Biochemist: What surface does this minibinder cover? The target is the GTP-binding protein HSR1-related protein from Mahella, possibly just one domain of it.

Target: MVMKTCVLIGKPNVGKTLLLLNLAKFLGNKTIKLHFINADGNSMAKVYDIEVAKHYLCNRQPFSTMGIQWARINVGRQYIELVDTTGLTNDMPEAIDLRSAMAQTIIFIKNASILLHVVDASALSSQTLPIDDIDTVLSDTFGRNDNYLMLVNKIDMMDRTDGLSNKVTQAFNVSDDKIIYVSALNKTGFNGIINRINE

Starting binder: DEDDEEFEELIKEYKKKIKKLAELLSNIDDDDYKKFIEAFFSGRHDAMKRLNKDFQEIELIVLDLFFELVKIKRKIRKAKKKLKK

Predicted structure:
Amino acid sequence: MVMKTCVLIGKPNVGKTLLLLNLAKFLGNKTIKLHFINADGNSMAKVYDIEVAKHYLCNRQPFSTMGIQWARINVGRQYIELVDTTGLTNDMPEAIDLRSAMAQTIIFIKNASILLHVVDASALSSQTLPIDDIDTVLSDTFGRNDNYLMLVNKIDMMDRTDGLSNKVTQAFNVSDDKIIYVSALNKTGFNGIINRINE
Amino acid sequence: DEDDEEFEELIKEYKKKIKKLAELLSNIDDDDYKKFIEAFFSGRHDAMKRLNKDFQEIELIVLDLFFELVKIKRKIRKAKKKLKK
């Protein structure tokens, strides 16, 4: 079976889990069946009301996504697997379970039909992202791939967006046609994501 | 001058390791990865657990390389600051 897998990557706390849940809601779902994979490789699934899932899963500390979670979501006449990966930090974690979860992200990057690299727009207001930021390494590694999209999230938290496109393309060396400006909170830009999935 | 040489050496190292990371990923056997992904989405716990163990070593090698790249990018930023007047 050939499935279209959309993999969310990025640092912790950039809104990947909220983006997954609100994308599902934007597509008309009131409930979502979330699948969880723990570090031992055991899987479980639970059905959530999406608003309840947002409360329990998005407001947790960064460790709440230590493993991988995913959902199958209908998009038009096809379905996709939308995968929320463990956030990548700037430093190698010492905890073995967290290292294993981050290592599994590599498998999903290699096999992604669409790679969704989520970055926080507020990080760009500090002029440039730090060079030691994993986001620049991710964009340097994968940013020229046909399946790569950068989602610049949390634009709802910015007073002004003038010049944001120039800051993003300069910071990440990624072409404009690979960048979508979004708010996971209020669903701005979600039509752009859906259009790219349906291509 | 010395700072120019440091900066250029770091850039060269970074580009070399980006290429190495891409080569490692492209050389992984696609059939084995397809089996893992199929087991993952099918919820087959025993198959997924076995396949995950088979890939764990190379996953960690790739992860180590990724963090080495982050360290080099940090050094490049510091070296670039020395070049600005």
């Amino acid at each position: 079976m050939v499935m279209k897998t959309c993999v969310l990557i990025g640092k912790p706390n950039v809104g990947k889990t909220l983006l997954l849940l609100n994308l599902a809601k934007f597509l008309g779902n009131k409930t979502i069946k979330l699948h969880f994979i723990n570090a031992d490789g055991n899987s479980m699934a639970k059905v959530y009301d999406i608003e309840v899932a947002k409360h329990y899963l998005c407001n947790r500390q960064p460790f709440s996504t230590m493993g991988i979670q995913w959902a199958r979501i209908n998009v038009g006449r096809q379905y996709i697997e939308l995968v929320d990966t463990t956030g990548l930090t700037n430093d190698m974690p010492e905890a073995i379970d967290l290292r294993s979860a981050m290592a599994q992200t590599i498998i999903f990057i290699k096999n992604a039909s669409i790679l969704l690299h989520v970055v926080d727009a507020s990080a760009l207001s500090s002029q440039t992202l730090p060079i030691d930021d994993i986001d620049t390494v991710l964009s340097d590694t994968f940013g020229r791939n046909d399946n790569y999209l950068m989602l610049v999230n949390k634009i709802d938290m910015m007073d002004r967006t003038d010049g944001l496109s120039n800051k993003v393309t300069q910071a990440f060396n990624v072409s404009d046609d690979k960048i979508i400006y979004v708010s996971a909170l209020n669903k701005t830009g979600f039509n752009g994501i859906i259009n790219r999935i349906n291509e | 001058d010395e700072d120019d040489e440091e900066f250029e050496e770091l850039i060269k190292e970074y580009k070399k390791k980006i290429k190495k990371l891409a080569e490692l990923l492209s050389n992984i056997d696609d059939d084995d990865y397809k089996k893992f992904i199929e087991a993952f989405f099918s919820g087959r716990h025993d198959a997924m657990k076995r396949l995950n163990k088979d890939f764990q070593e190379i996953e960690l090698i790739v992860l180590d390389l990724f963090f080495e790249l982050v360290k080099i990018k940090r050094k490049i930023r510091k070296a670039k600051k020395k070049l600005k007047k």

Structural biologist: Its three helices cover a largely hydrophobic patch, edged with charges, that spans two target helices and nearby strands and loops. The structures are computed, as is every verdict on whether binding rises, falls or holds; nothing is measured.

Biochemist: Take the first candidate. What do Y14V and K73Q do?

Structural biologist: They are predicted to destabilize the complex severely. Binder Y14 in helix 1 and K73 in helix 3 both rest against target V137 and engage D140, by a hydrogen bond and a salt bridge respectively. Valine lacks the hydroxyl and glutamine the charge, but the variant cannot be placed reliably, and neither substitution can be singled out.

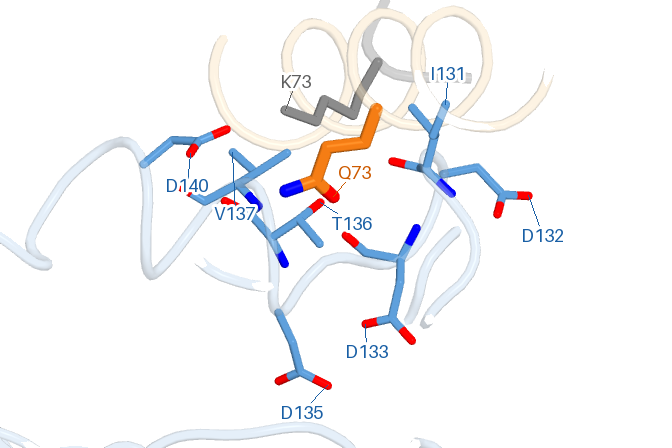
K73Q on the earlier pose near target V137 and D140, with the old side chain gray, the new orange and target residues blue. Dashes in these pictures mark polar contacts in a single prediction; only those that persist from model to model count as bonds in the text.

Biochemist: What about L63N with L69A, both in helix 3?

Structural biologist: That candidate comes out behind in the prediction. L63 lies against target M92, M102 and A103, and L69 against V137. The binder now sits differently, with N63 lacking a steady partner and A69 meeting target F108. Losing hydrophobic surface probably unseats the helix.

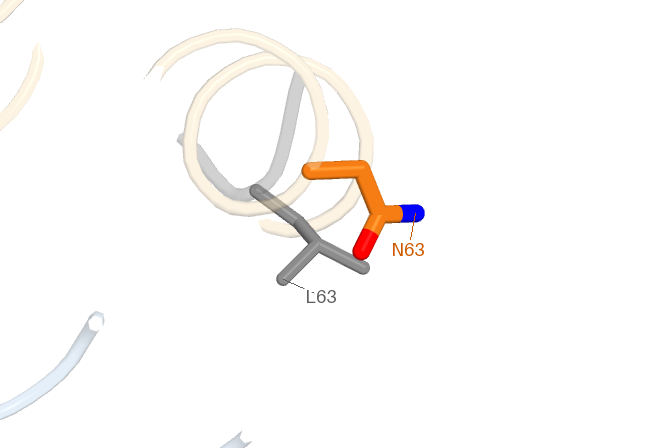
L63N, with the old binder laid onto the new pose and no target residue close enough to draw.

Biochemist: And I28M with Y33I?

Structural biologist: The modelled interaction gets much weaker. Loop residue 28 only grazes the target either way, and I33 in helix 2 keeps the tyrosine's contacts with target I107, K110 and N111. Binder I18 loses target D140, but that hardly explains so large a drop.

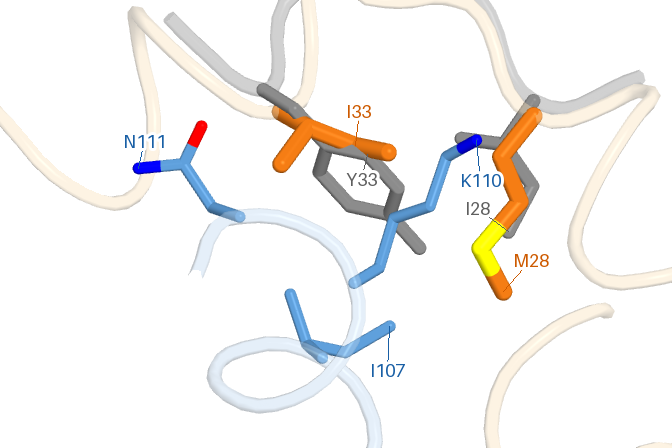
Y33I and I28M beside target I107, K110 and N111.

Biochemist: How does L21R fare?

Structural biologist: It is expected to reduce affinity sharply, and no dependable pose emerges. This helix 1 leucine rests on target T141, where a long, charged side chain may be hard to bury.

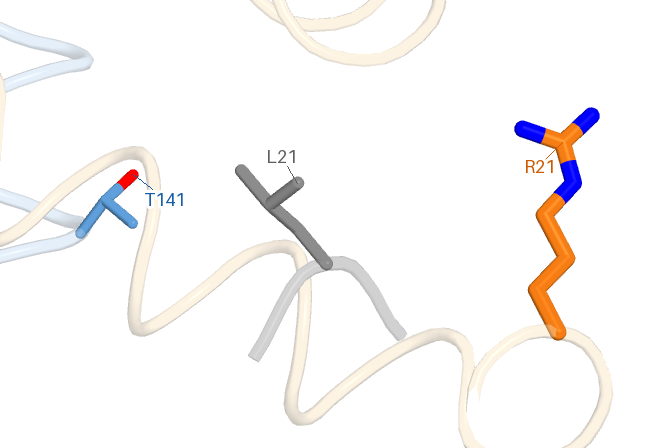
L21R on the earlier pose, beside target T141.

Biochemist: What happens with F36Y and D46K?

Structural biologist: Together they are predicted to stabilize the complex, making this the current lead. In helix 2, Y36 keeps the phenylalanine's contact with target F108 but leaves I107. Position 46 in helix 3 has no lasting target contact with either charge. Binder I28 gains a backbone hydrogen bond to target K110, and Y33 bonds to the backbone of target F108. The gain may reflect this resettling, and the credit belongs to the pair.

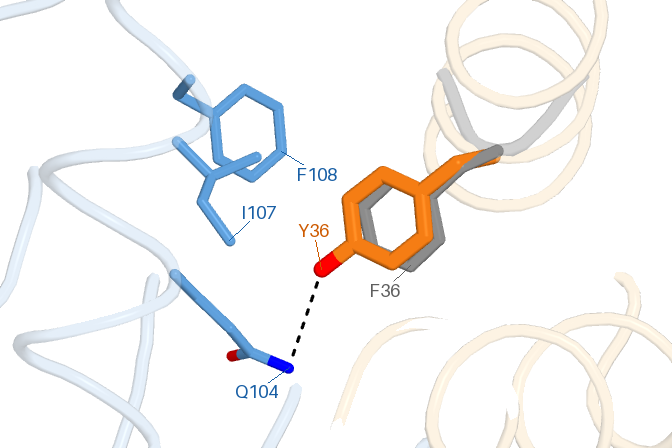
F36Y near target Q104, I107 and F108.

Biochemist: On that background, what does L63F do?

Structural biologist: It comes out far behind in the prediction, with no trustworthy pose. The leucine nestles among target M92, R99, M102 and A103. A rigid ring might crowd them in this background, though that is uncertain.

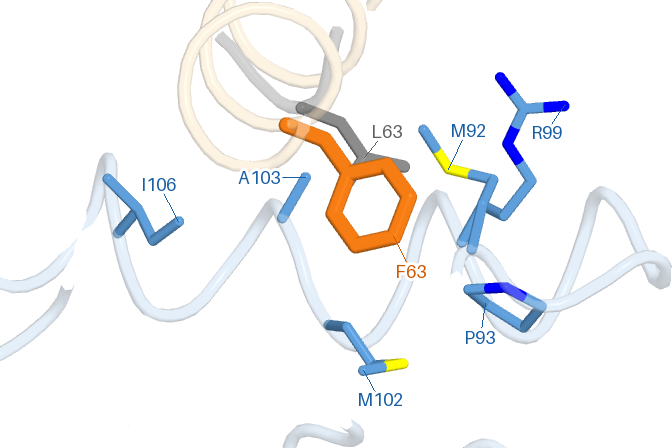
L63F among target M92, R99, M102 and A103.

Biochemist: And E59N, also in helix 3?

Structural biologist: This substitution is expected to enhance affinity, and joins F36Y and D46K in the current lead. The glutamate lies against target A103 and I107; asparagine keeps only A103. Binder Y36 and I37 now reach target I107, and L60 reaches A103, although the recently gained hydrogen bonds disappear. A shorter, neutral side chain plausibly suits this nonpolar spot and lets its neighbours close in.

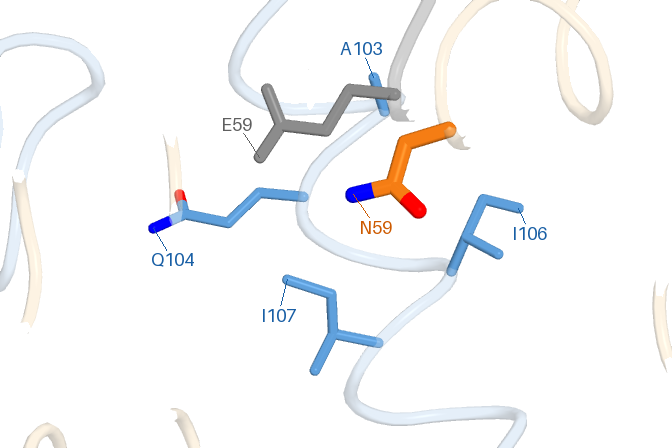
E59N beside target A103, I106 and I107.

Biochemist: What about Y14M?

Structural biologist: The modelled interaction weakens greatly. Methionine keeps neither the tyrosine's packing on target V137 and D140 nor its hydrogen bond to D140. Binder L21 and L25 lose their contacts too, suggesting that the ring and hydroxyl anchor helix 1.

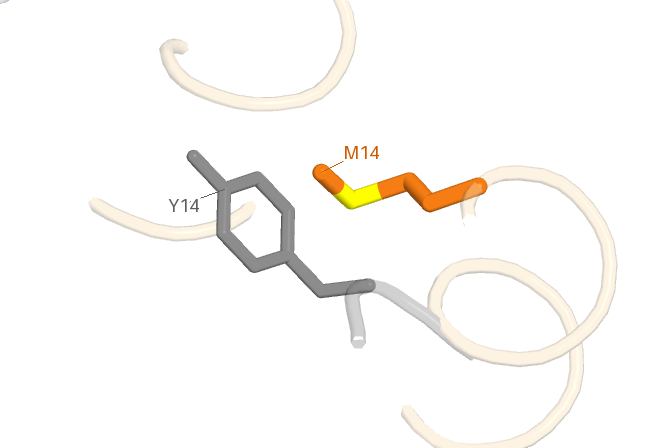
Y14M, with the old binder laid onto the new pose and no target residue near enough to show.

Biochemist: How about H45L, early in helix 3?

Structural biologist: Predicted affinity is essentially unchanged, so the current lead stays. The histidine hydrogen-bonds to target S43, whereas leucine only brushes G41 and S43. That bond seems dispensable.

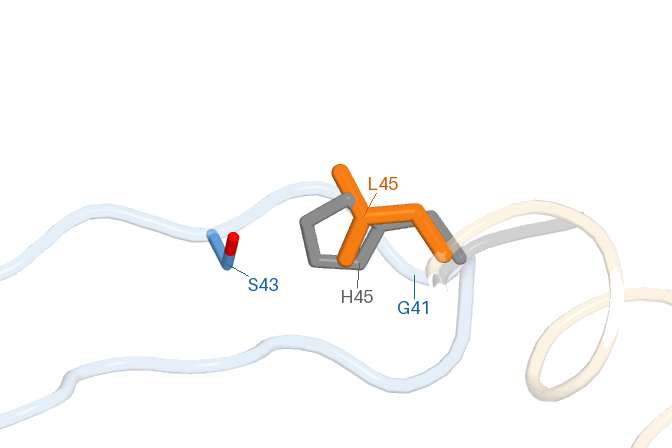
H45L next to target G41 and S43.

Biochemist: And R74H, farther along that helix?

Structural biologist: It comes out level in the prediction and is not kept. Arginine forms a salt bridge with target D91 and a hydrogen bond to the N90 backbone; histidine merely skims D133. Water competes for such bonds, which may limit their worth.

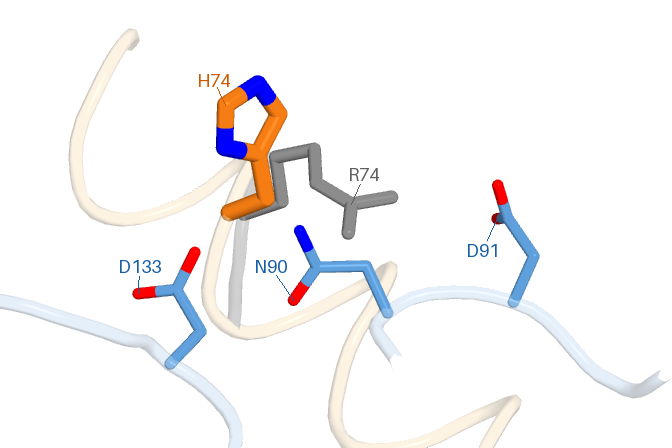
R74H near target N90, D91 and D133.

Biochemist: What does Y33V do?

Structural biologist: The modelled interaction holds about steady, and the current lead stands. Valine retains target I107 and K110 and adds N111, so the ring appears unnecessary. This casts some suspicion on I28M in the earlier pair, although both the side chain and the background differ.

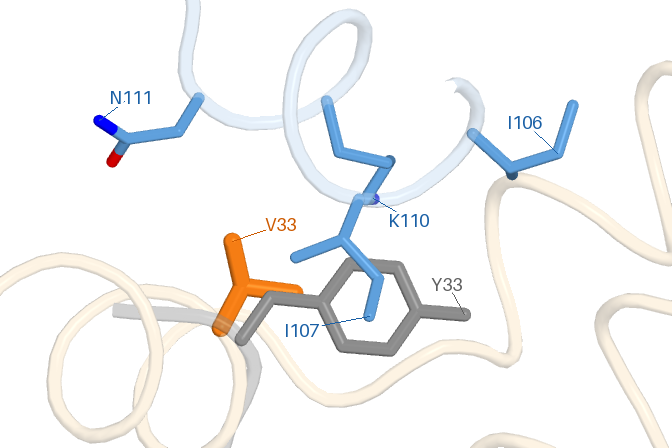
Y33V beside target I107, K110 and N111.

Biochemist: And D64A, in helix 3?

Structural biologist: Little change in affinity is expected, and it is not carried forward. The salt bridge to target R99 gives way to a faint touch on M92. Alanine's liking for helices may offset the loss.

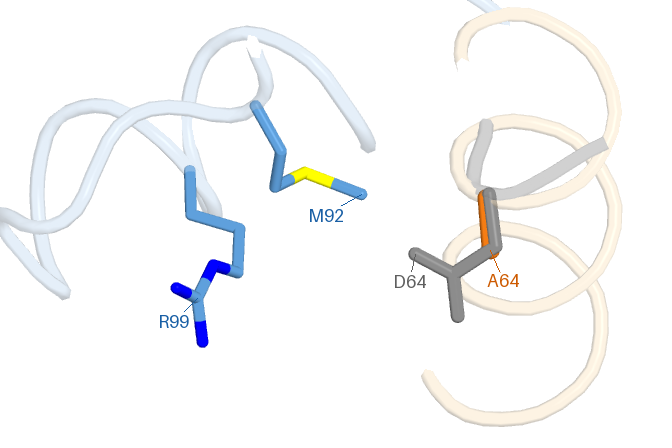
D64A near target M92 and R99.

Biochemist: How do L60M and L69W fare together?

Structural biologist: They are predicted to destabilize the complex heavily. In helix 3, M60 keeps target R99 but loses A103, while W69 stays on V137. Binder Y14 loses both V137 and D140, perhaps displaced by the bulky tryptophan, though M60 may contribute.

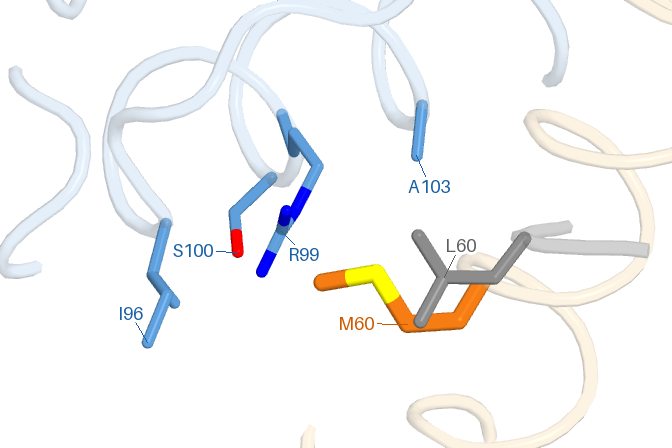
L60M near target R99, S100 and A103.

Biochemist: And Y33S with L69W?

Structural biologist: This candidate falls far behind in the prediction. Serine keeps target K110 and trades packing on I107 for a hydrogen bond to N111. W69 spreads across target V137 and T141, and binder Y14 again loses V137. That recurrence points toward crowding by tryptophan, but W69 never appears alone.

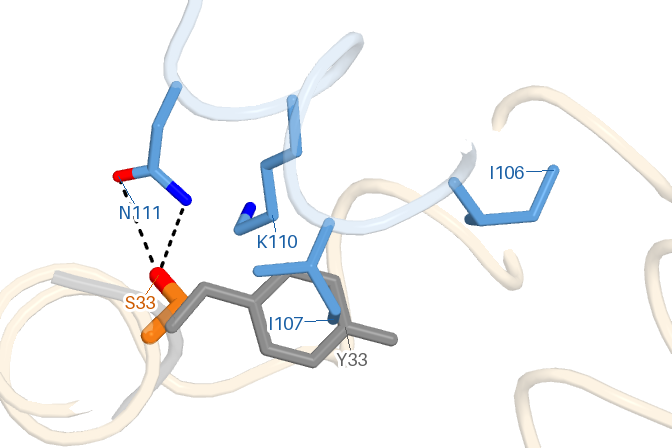
Y33S beside target I107, K110 and N111.

Biochemist: What about F40L, in helix 2?

Structural biologist: It is expected to reduce affinity. Phenylalanine contacts target I37, W70 and F108, and leucine no longer reaches W70. The binder shifts, and its Y14 leaves target V137 and D140. Filling this aromatic site probably helps position the whole binder.

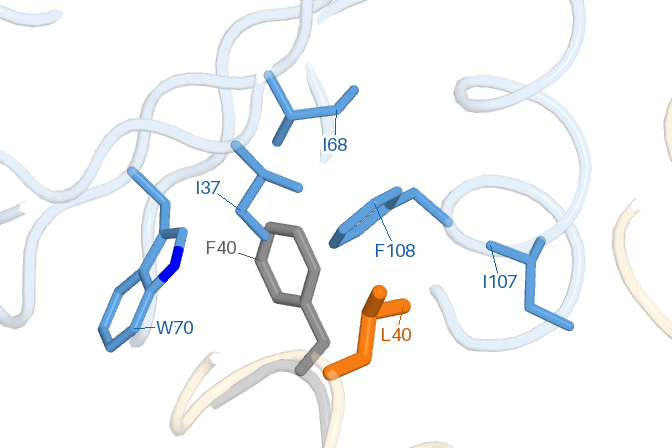
F40L among target I37, W70 and F108.

Biochemist: What happens with K19D plus L63F?

Structural biologist: Predicted binding stays about the same, so neither is adopted. Position 19 in helix 1 has no stable target contact before or after. F63 keeps target M92, M102 and A103 and adds P93, while binder F67 loses M102. So the ring can fit. E59N and K19D both distinguish this from the earlier L63F candidate, and the contacts do not reveal which matters.

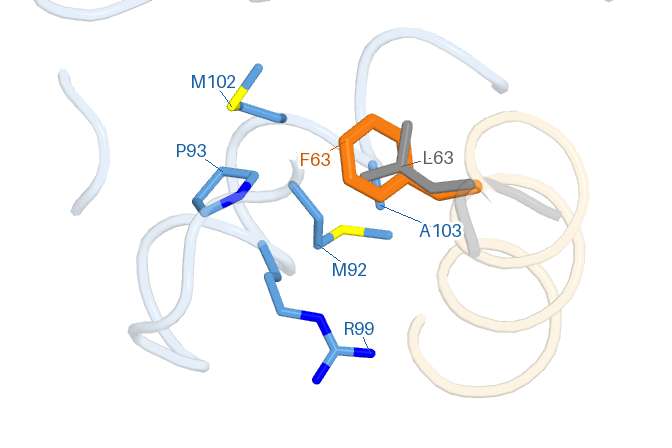
L63F among target M92, P93, M102 and A103.

Biochemist: And F41I with L63Q?

Structural biologist: The modelled interaction becomes far weaker, without a credible pose. Binder F41 in helix 2 covers target T5, W70, E81 and V83, and L63 covers M92, M102 and A103. Removing a ring from one patch and putting an amide in the other could each be costly.

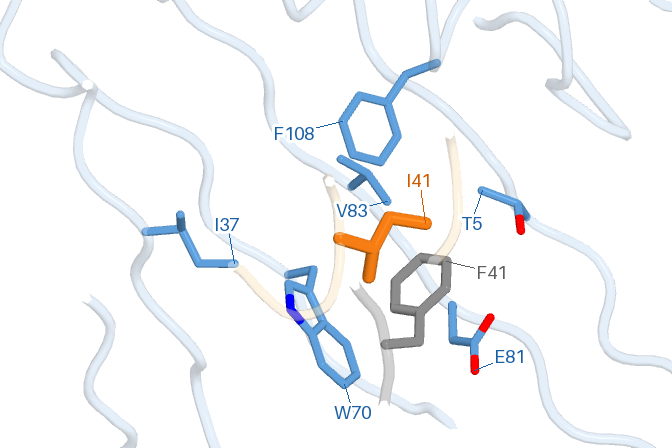
F41I on the earlier pose, near target T5, W70, E81 and V83.

Biochemist: Which design is best overall?

Structural biologist: The one carrying F36Y, D46K and E59N. It comes out ahead of the start in the prediction, with a confidently modelled interface.

Final binder: DEDDEEFEELIKEYKKKIKKLAELLSNIDDDDYKKYIEAFFSGRHKAMKRLNKDFQEINLIVLDLFFELVKIKRKIRKAKKKLKK

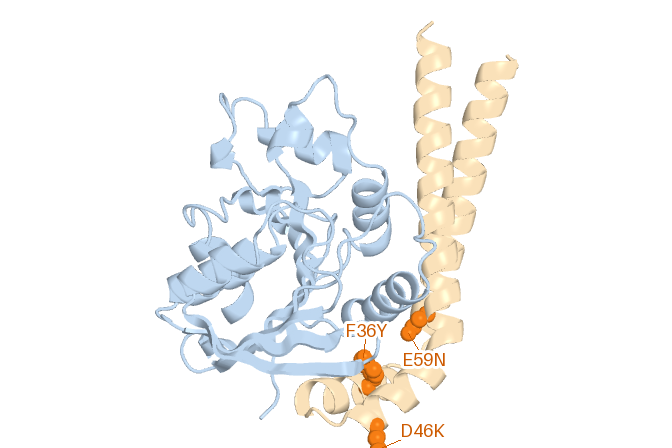
The final complex, with the target pale blue, the binder pale orange and side chains that differ from the start as orange spheres.

Biochemist: So what does this target want from a binder?

Structural biologist: The predictions favor tyrosine at binder position 14 against target V137 and D140, leucine at 21 against T141, and phenylalanine at 40 against W70 and F108. Binder F41, F66 and F67 also pack extensively, though none is varied alone. Position 59 does better with a short, neutral amide than with glutamate, and Y36 with K46 is favored as a pair.

Binder position 63 appears to want a hydrophobic side chain, with leucine safer than phenylalanine. Position 33 accepts valine, and the polar bonds from 45, 64 and 74 seem individually expendable. The predictions argue against arginine at 21, losing the rings at 14 or 40 and, less certainly since these come in pairs, polar residues at 63 or tryptophan at 69.